The target is a RICIN domain-containing protein from Actinomycetes, possibly a single domain of it.

Target sequence: MRTLGRCIDATGNGTANGTLLQLWDCNGGGAQQWIPQANGTLRNPQSGRCLDSPNGSNGNGTRLQLWDCNGSPAQQFFKH

Starting nanobody, numbered sequentially along the chain: EVQLVESGGGLVQAGGSLRLSCVASGIFSDLLLAAWYRQPPGNERDWVATIFEDFAREADSVKGRFTVSRDNAKNTLYLQMNSLEPEDTATYYCWDIFRGIWGQGTLVTVSS

Structure prediction before any mutation:
Amino acid sequence: MRTLGRCIDATGNGTANGTLLQLWDCNGGGAQQWIPQANGTLRNPQSGRCLDSPNGSNGNGTRLQLWDCNGSPAQQFFKH
Amino acid sequence: EVQLVESGGGLVQAGGSLRLSCVASGIFSDLLLAAWYRQPPGNERDWVATIFEDFAREADSVKGRFTVSRDNAKNTLYLQMNSLEPEDTATYYCWDIFRGIWGQGTLVTVSS
């Protein structure tokens, strides 16, 4: 049994570039589906977009977002 | 609001083991997307391991020796370090990637 009450979620069920991510109660919906990719990125099948840090994961206060998958360091969380 | 505190570092002989902890505290302190990095003396921070929900991956340089895990009930990220080598000497940092927050670090020194 997972003990997490929340999942990483595309706010407002958004799919567009720049959609901010949030922690939301897990509901199994497409805004919460993430597939780890071989290149170290995390893809959201519903949007066809990737989990993205606009500041390369180093910025204080930076919100994560959906963005077109481009394989850049801003999108690589497992292969750095 | 969220604070990360690493612990478990110290001086250990080569071949030994240590378990590092990173405790997240504060409102909504879930560690769903988080990582361990390390900074050897005089060098840049290097990626060690990342956990995303139920998926985890460790860097090739530590694979088989280090394991990242999470205890969700305690909002704690762990790094189990086995077969330590002098080259593993570094300050180890916990990073809450989702919130963009780094801990203050815990020093691991591996003596030869």

All structures and outcomes here are computed rather than measured, with each swap judged by how a model rated the predicted interface.

The first design changed the nanobody's Leu32 to Pro in CDR1, where the leucine had rested against the target's Arg6, Cys7 and Ile8. Computed binding went up, and this design became the baseline. Pro32 met the target's Ile8 and Leu23, while the binder's Asp30 gained a hydrogen bond to the backbone of target Arg6 and its Glu53 lost one to that of target Ile8. Proline restricts the backbone and may have held the loop in a useful shape.

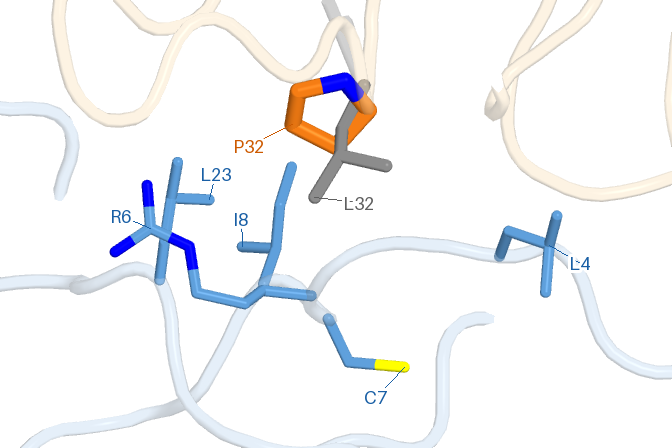
Leu32 to Pro near target Arg6, Cys7, Ile8 and Leu23, with the old side chain gray, the new one orange and the target's residues blue. In every panel, a dashed line is a polar contact in that particular model; the description keeps to bonds found in a majority of the models.

The second design combined Phe52 to Leu, Glu53 to Arg and Arg57 to Lys in CDR2 with Phe98 to Ala in CDR3. On the target, Phe52 had covered Ile8, Trp34, Leu42 and Phe78, Glu53 had grazed Gln32, and Arg57 had leaned on Phe78. Phe98 had spanned Ile8, Leu21, Gln22, Leu23 and Leu64. Computed binding went down sharply. The nanobody shifted, the new CDR2 residues made only glancing contact, and Ala98 reached just target Ile8. Shrinking two aromatic side chains probably left greasy surface uncovered, though no single swap could be blamed.

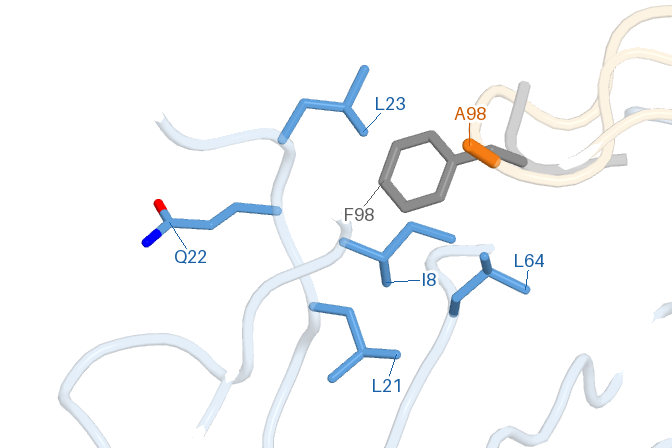
Phe98 to Ala beside target Ile8, Leu21, Gln22, Leu23 and Leu64.

Next came Leu33 to Phe, Phe52 to Tyr, Arg57 to Glu and Phe98 to Ile. Leu33, in CDR1, had sat among the target's Ile8, Leu42, Leu51 and Phe77, and the other three had the contacts just described. The result was a large drop in computed binding. Phe33 added target Phe78, Tyr52 and Glu57 kept their predecessors' partners, and Ile98 retained only target Ile8 and Leu23. New hydrogen bonds formed elsewhere, but may not have offset the thinner packing at position 98 or the more polar ring at 52.

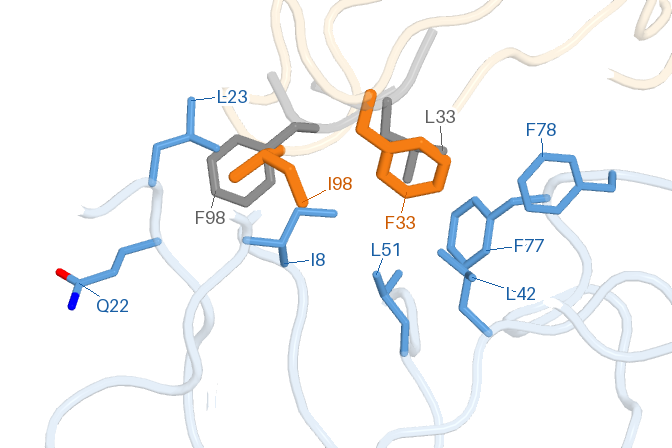
Phe98 to Ile and Leu33 to Phe among target Ile8, Leu23, Leu42, Leu51 and Phe77.

A single CDR2 swap, Phe55 to Val, replaced a ring that lay against the target's Pro36 and Phe78. Computed binding went down. Valine touched the same two residues, so the contacts alone did not explain the loss, although its small side chain may have covered them less fully.

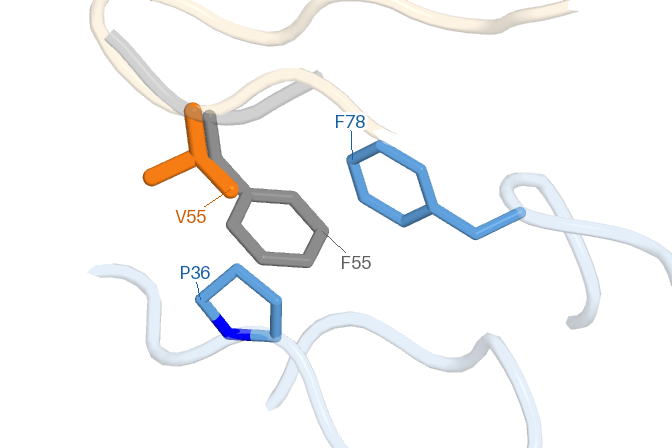
Phe55 to Val next to target Pro36 and Phe78.

Leu33 to Phe was then tried alone, in the hydrophobic patch formed by the target's Ile8, Leu42, Leu51 and Phe77. This time computed binding went up, and Phe33 joined Pro32 in the baseline. The ring traded target Ile8 for Leu64, and the framework's Tyr37 gained a hydrogen bond to target Lys79. The larger side chain probably filled the patch better, a benefit the accompanying swaps had apparently masked before.

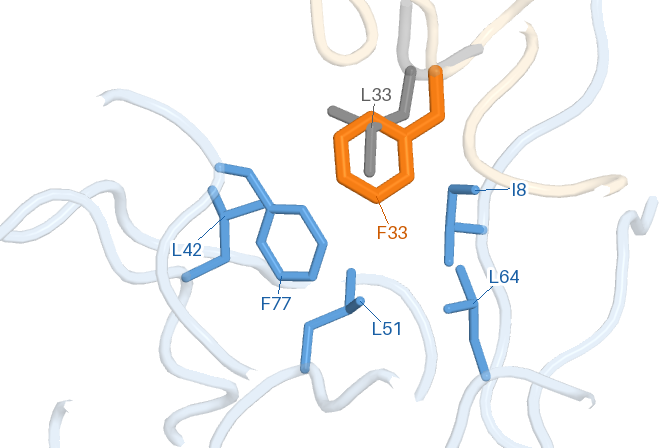
Leu33 to Phe with target Ile8, Leu42, Leu51, Leu64 and Phe77.

The sixth design made the swaps Phe52 to Arg, Arg57 to Lys, Phe98 to Trp and Arg99 to Tyr. Both phenylalanines had bordered the target's Ile8, Arg57 had touched its Phe78, and Arg99, in CDR3, had sat near the like charge of its Arg6. Computed binding went far down, and the model could not place the nanobody reliably. Putting a charge into the hydrophobic site at position 52 was one plausible cause among several.

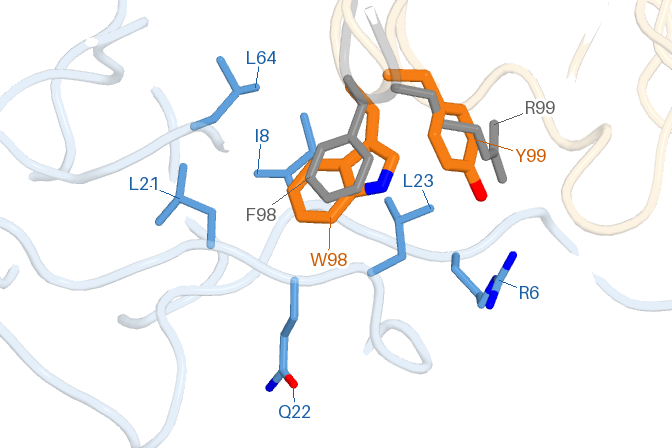
Phe98 to Trp and Arg99 to Tyr near target Arg6, Ile8, Leu23 and Leu64.

Phe55 to Ile revisited the ring lying on the target's Pro36 and Phe78. Computed binding held about level, and the baseline kept its phenylalanine. Isoleucine touched both residues. Since valine had fared worse, this spot seemed to need enough hydrophobic bulk, though not necessarily a ring.

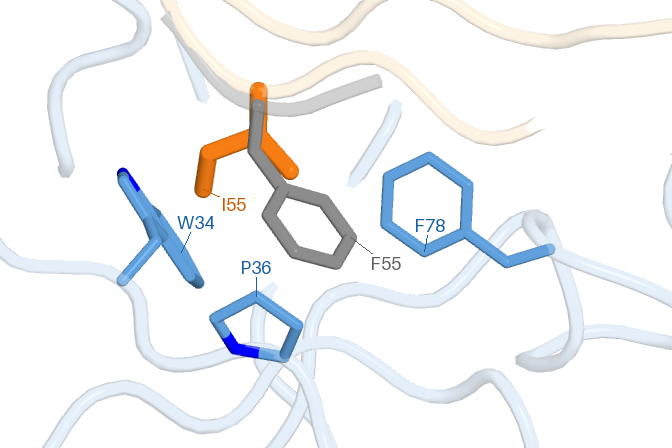
Phe55 to Ile beside target Trp34, Pro36 and Phe78.

Another design joined Asp30 to Glu, Pro32 to Asp, Phe33 to Ser and Phe98 to Ile. Asp30 had formed a salt bridge with the target's Arg6, Pro32 had touched its Leu23, and the two rings had shared its Leu64 within broad hydrophobic contacts. Computed binding went down steeply, with no dependable arrangement of the complex. Polar residues at 32 and 33 would likely suit their greasy surroundings poorly, but the four effects could not be separated.

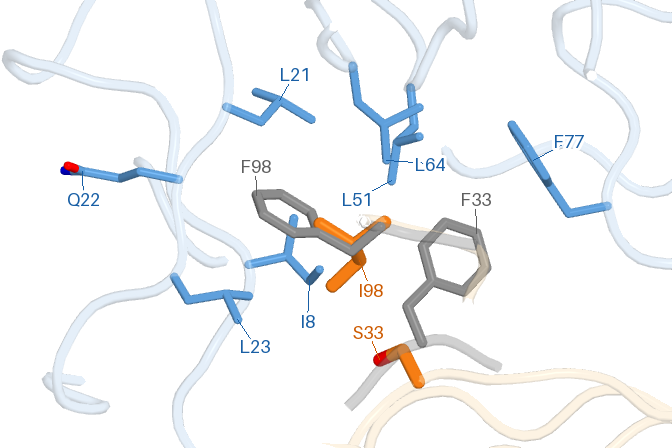
Phe98 to Ile and Phe33 to Ser, laid onto the earlier design's pose, with target Ile8, Leu23, Leu51, Leu64 and Phe77.

Gly100 to Lys put a long, charged side chain into CDR3, where glycine had only brushed the target's Gly59. Down went computed binding, by a wide margin. The model found no convincing placement, leaving no contacts to explain why. This version of the loop may have been unable to accommodate the side chain.

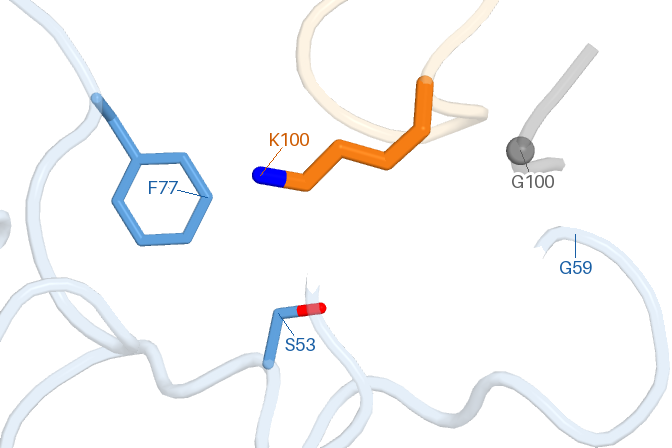
Gly100 to Lys near target Ser53, Gly59 and Phe77.

The tenth design carried Asp30 to Trp, Phe33 to Leu, Arg57 to Ile and Arg99 to His. Asp30 and Arg99 had both been near the target's Arg6, Phe33 had filled the patch around its Leu51, and Arg57 had rested on its Phe78. Computed binding went down a long way. Trp30 still lay against target Arg6 but without the salt bridge or hydrogen bond, and Leu33 reached only target Ile8 and Leu51. Ile57 kept its contact, while His99 made little. The lost charge pair and reduced packing probably both contributed.

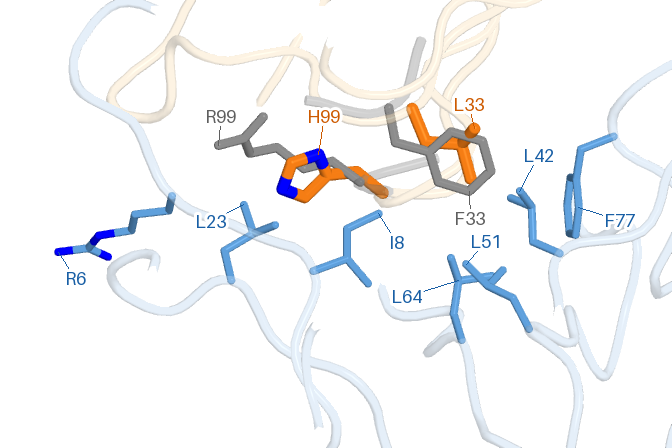
Phe33 to Leu and Arg99 to His with target Arg6, Ile8, Leu42, Leu51 and Phe77.

Phe52 to Trp enlarged the ring that sat among the target's Ile8, Trp34, Leu42 and Leu51. Computed binding went down heavily. Tryptophan gave up target Ile8 and Leu51 while gaining Phe78. The neighboring Glu53 lost its hydrogen bond to the backbone of target Ile8, which had re-formed in this baseline. The bigger ring may have pushed CDR2 out of position.

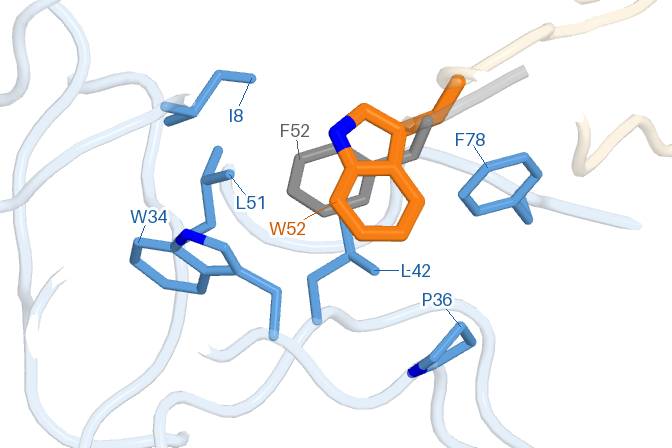
Phe52 to Trp among target Ile8, Trp34, Leu42, Leu51 and Phe78.

The following design brought together Phe55 to Ile, Ala59 to Leu, Phe98 to Tyr and Gly100 to Lys. Phe55 had covered the target's Pro36 and Phe78, and Phe98 the surface around its Leu23. Ala59, in CDR2, and Gly100 had merely skimmed its His80 and Gly59, respectively. Computed binding went up, and all four swaps entered the baseline.

Ile55 and Leu59 made the same contacts as their predecessors, and Tyr98 kept all but target Leu21. Lys100 now hydrogen-bonded to target Ser53 and to the backbone of target Pro54 and Thr62. Because lysine alone had done so badly, the other swaps may have helped it reach these partners, though which one mattered was unclear.

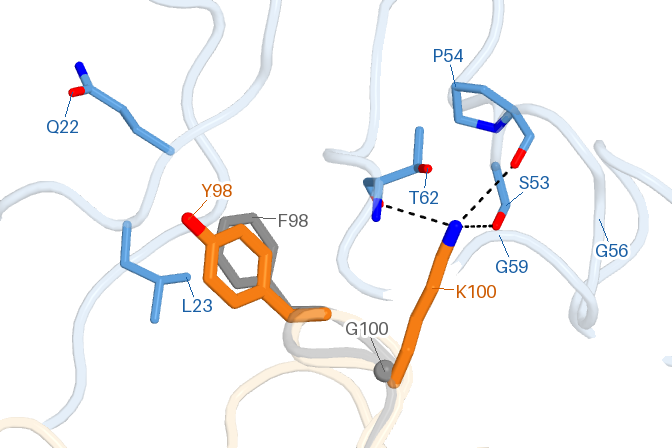
Phe98 to Tyr and Gly100 to Lys with target Gln22, Leu23, Ser53, Pro54 and Thr62.

Phe52 to Val, Glu53 to Tyr, Tyr98 to Gln and Arg99 to Trp were then applied together. The two rings had made broad contacts on and around the target's Ile8, Glu53 had bonded to that residue's backbone, and Arg99 had remained near its Arg6. Computed binding went down markedly, and the nanobody moved. Val52 retained only target Leu42, and Gln98 and Trp99 touched only target Leu23. Tyr53 gained contacts, including a hydrogen bond to the backbone of target Gln32, but these apparently could not replace the two aromatic anchors.

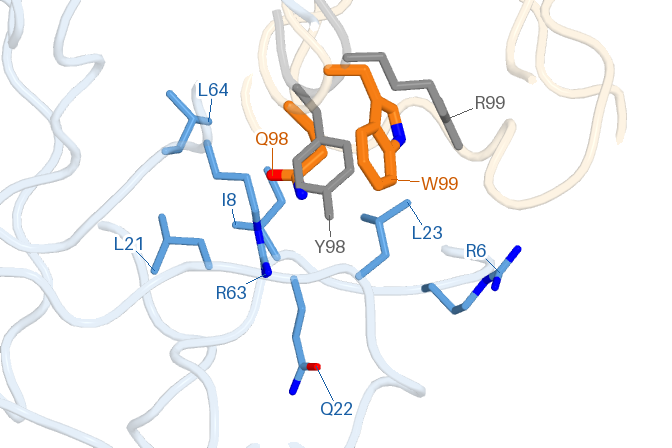
Tyr98 to Gln and Arg99 to Trp near target Arg6, Ile8, Leu23 and Leu64.

Lys100 to Leu removed the amine that bonded to the target's Ser53, Pro54 and Thr62. With this swap, computed binding went down. Leucine hardly reached target Ser53 and Thr62, and the bond from binder Tyr37 to target Lys79 disappeared. A hydrocarbon side chain cannot donate hydrogen bonds, which probably made it a poor match for this polar site.

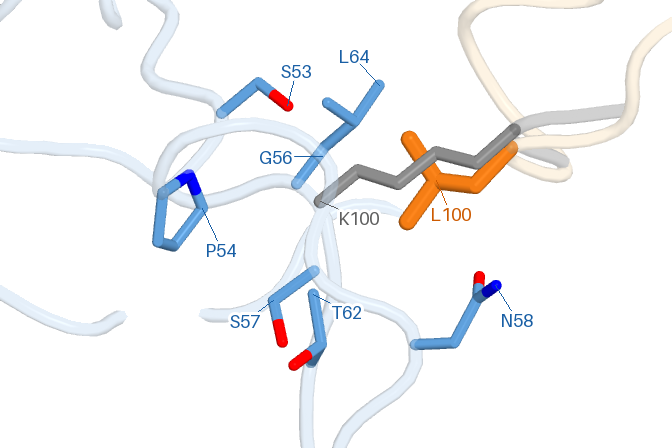
Lys100 to Leu beside target Ser53, Pro54 and Thr62.

Phe52 to Trp was tried on this newer baseline, where the phenylalanine touched the target's Ile8, Trp34, Leu42, Leu51 and Phe78. Computed binding went down, though less than before. Tryptophan kept all five partners, but the binder's Glu53 lost contact with target Cys7 and again lost its bond to target Ile8. The repeat suggested that the extra bulk disturbed the adjacent residue.

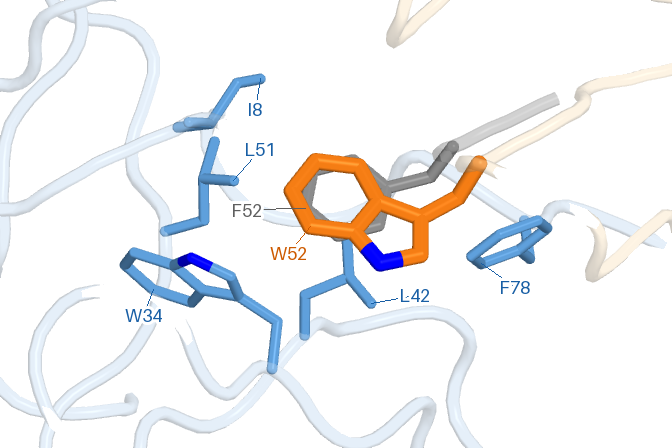
Phe52 to Trp with target Ile8, Trp34, Leu42, Leu51 and Phe78.

Lys100 to Gly restored the original residue in place of the lysine bonded to the target's Ser53, Pro54 and Thr62. The reversal sent computed binding down. Glycine only grazed target Asn58 and Gly59, and the binder's Tyr37 and Tyr98 lost hold of target Lys79 and Leu64, respectively. Lysine therefore contributed in this setting, probably through its hydrogen bonds, despite its effect on the earlier baseline.

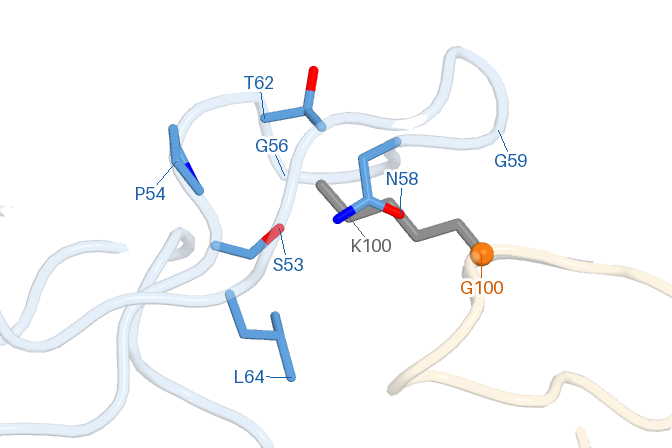
Lys100 to Gly near target Ser53, Pro54, Asn58, Gly59 and Thr62.

The best design overall was the twelfth, carrying Leu32 to Pro, Leu33 to Phe, Phe55 to Ile, Ala59 to Leu, Phe98 to Tyr and Gly100 to Lys. Its computed binding was far above the starting nanobody's, and its interface was predicted with confidence.

Final sequence: EVQLVESGGGLVQAGGSLRLSCVASGIFSDLPFAAWYRQPPGNERDWVATIFEDIARELDSVKGRFTVSRDNAKNTLYLQMNSLEPEDTATYYCWDIYRKIWGQGTLVTVSS

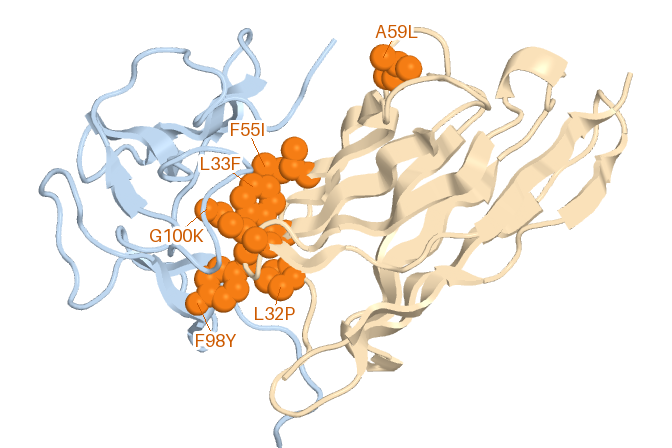
The whole final complex, with the target pale blue, the binder pale orange and the side chains that differ from the start as orange spheres.

For this target, the predictions favored aromatic side chains at binder positions 33, 52 and 98, covering the hydrophobic surface around target Ile8, Leu23, Trp34, Leu42, Leu51, Leu64, Phe77 and Phe78. Phenylalanine suited 33 and 52, and phenylalanine or tyrosine served at 98. They also favored proline at 32 and isoleucine or phenylalanine at 55. At the polar edges, the best design kept Asp30 paired with target Arg6 and used Lys100 to reach target Ser53, Pro54 and Thr62, a benefit seen only alongside Ile55, Leu59 and Tyr98. The predictions argued against tryptophan at 52, valine at 55 and, in that same setting, leucine or glycine at 100. They also disfavored small or charged replacements for the aromatic anchors, although those were tested only in combination with other swaps.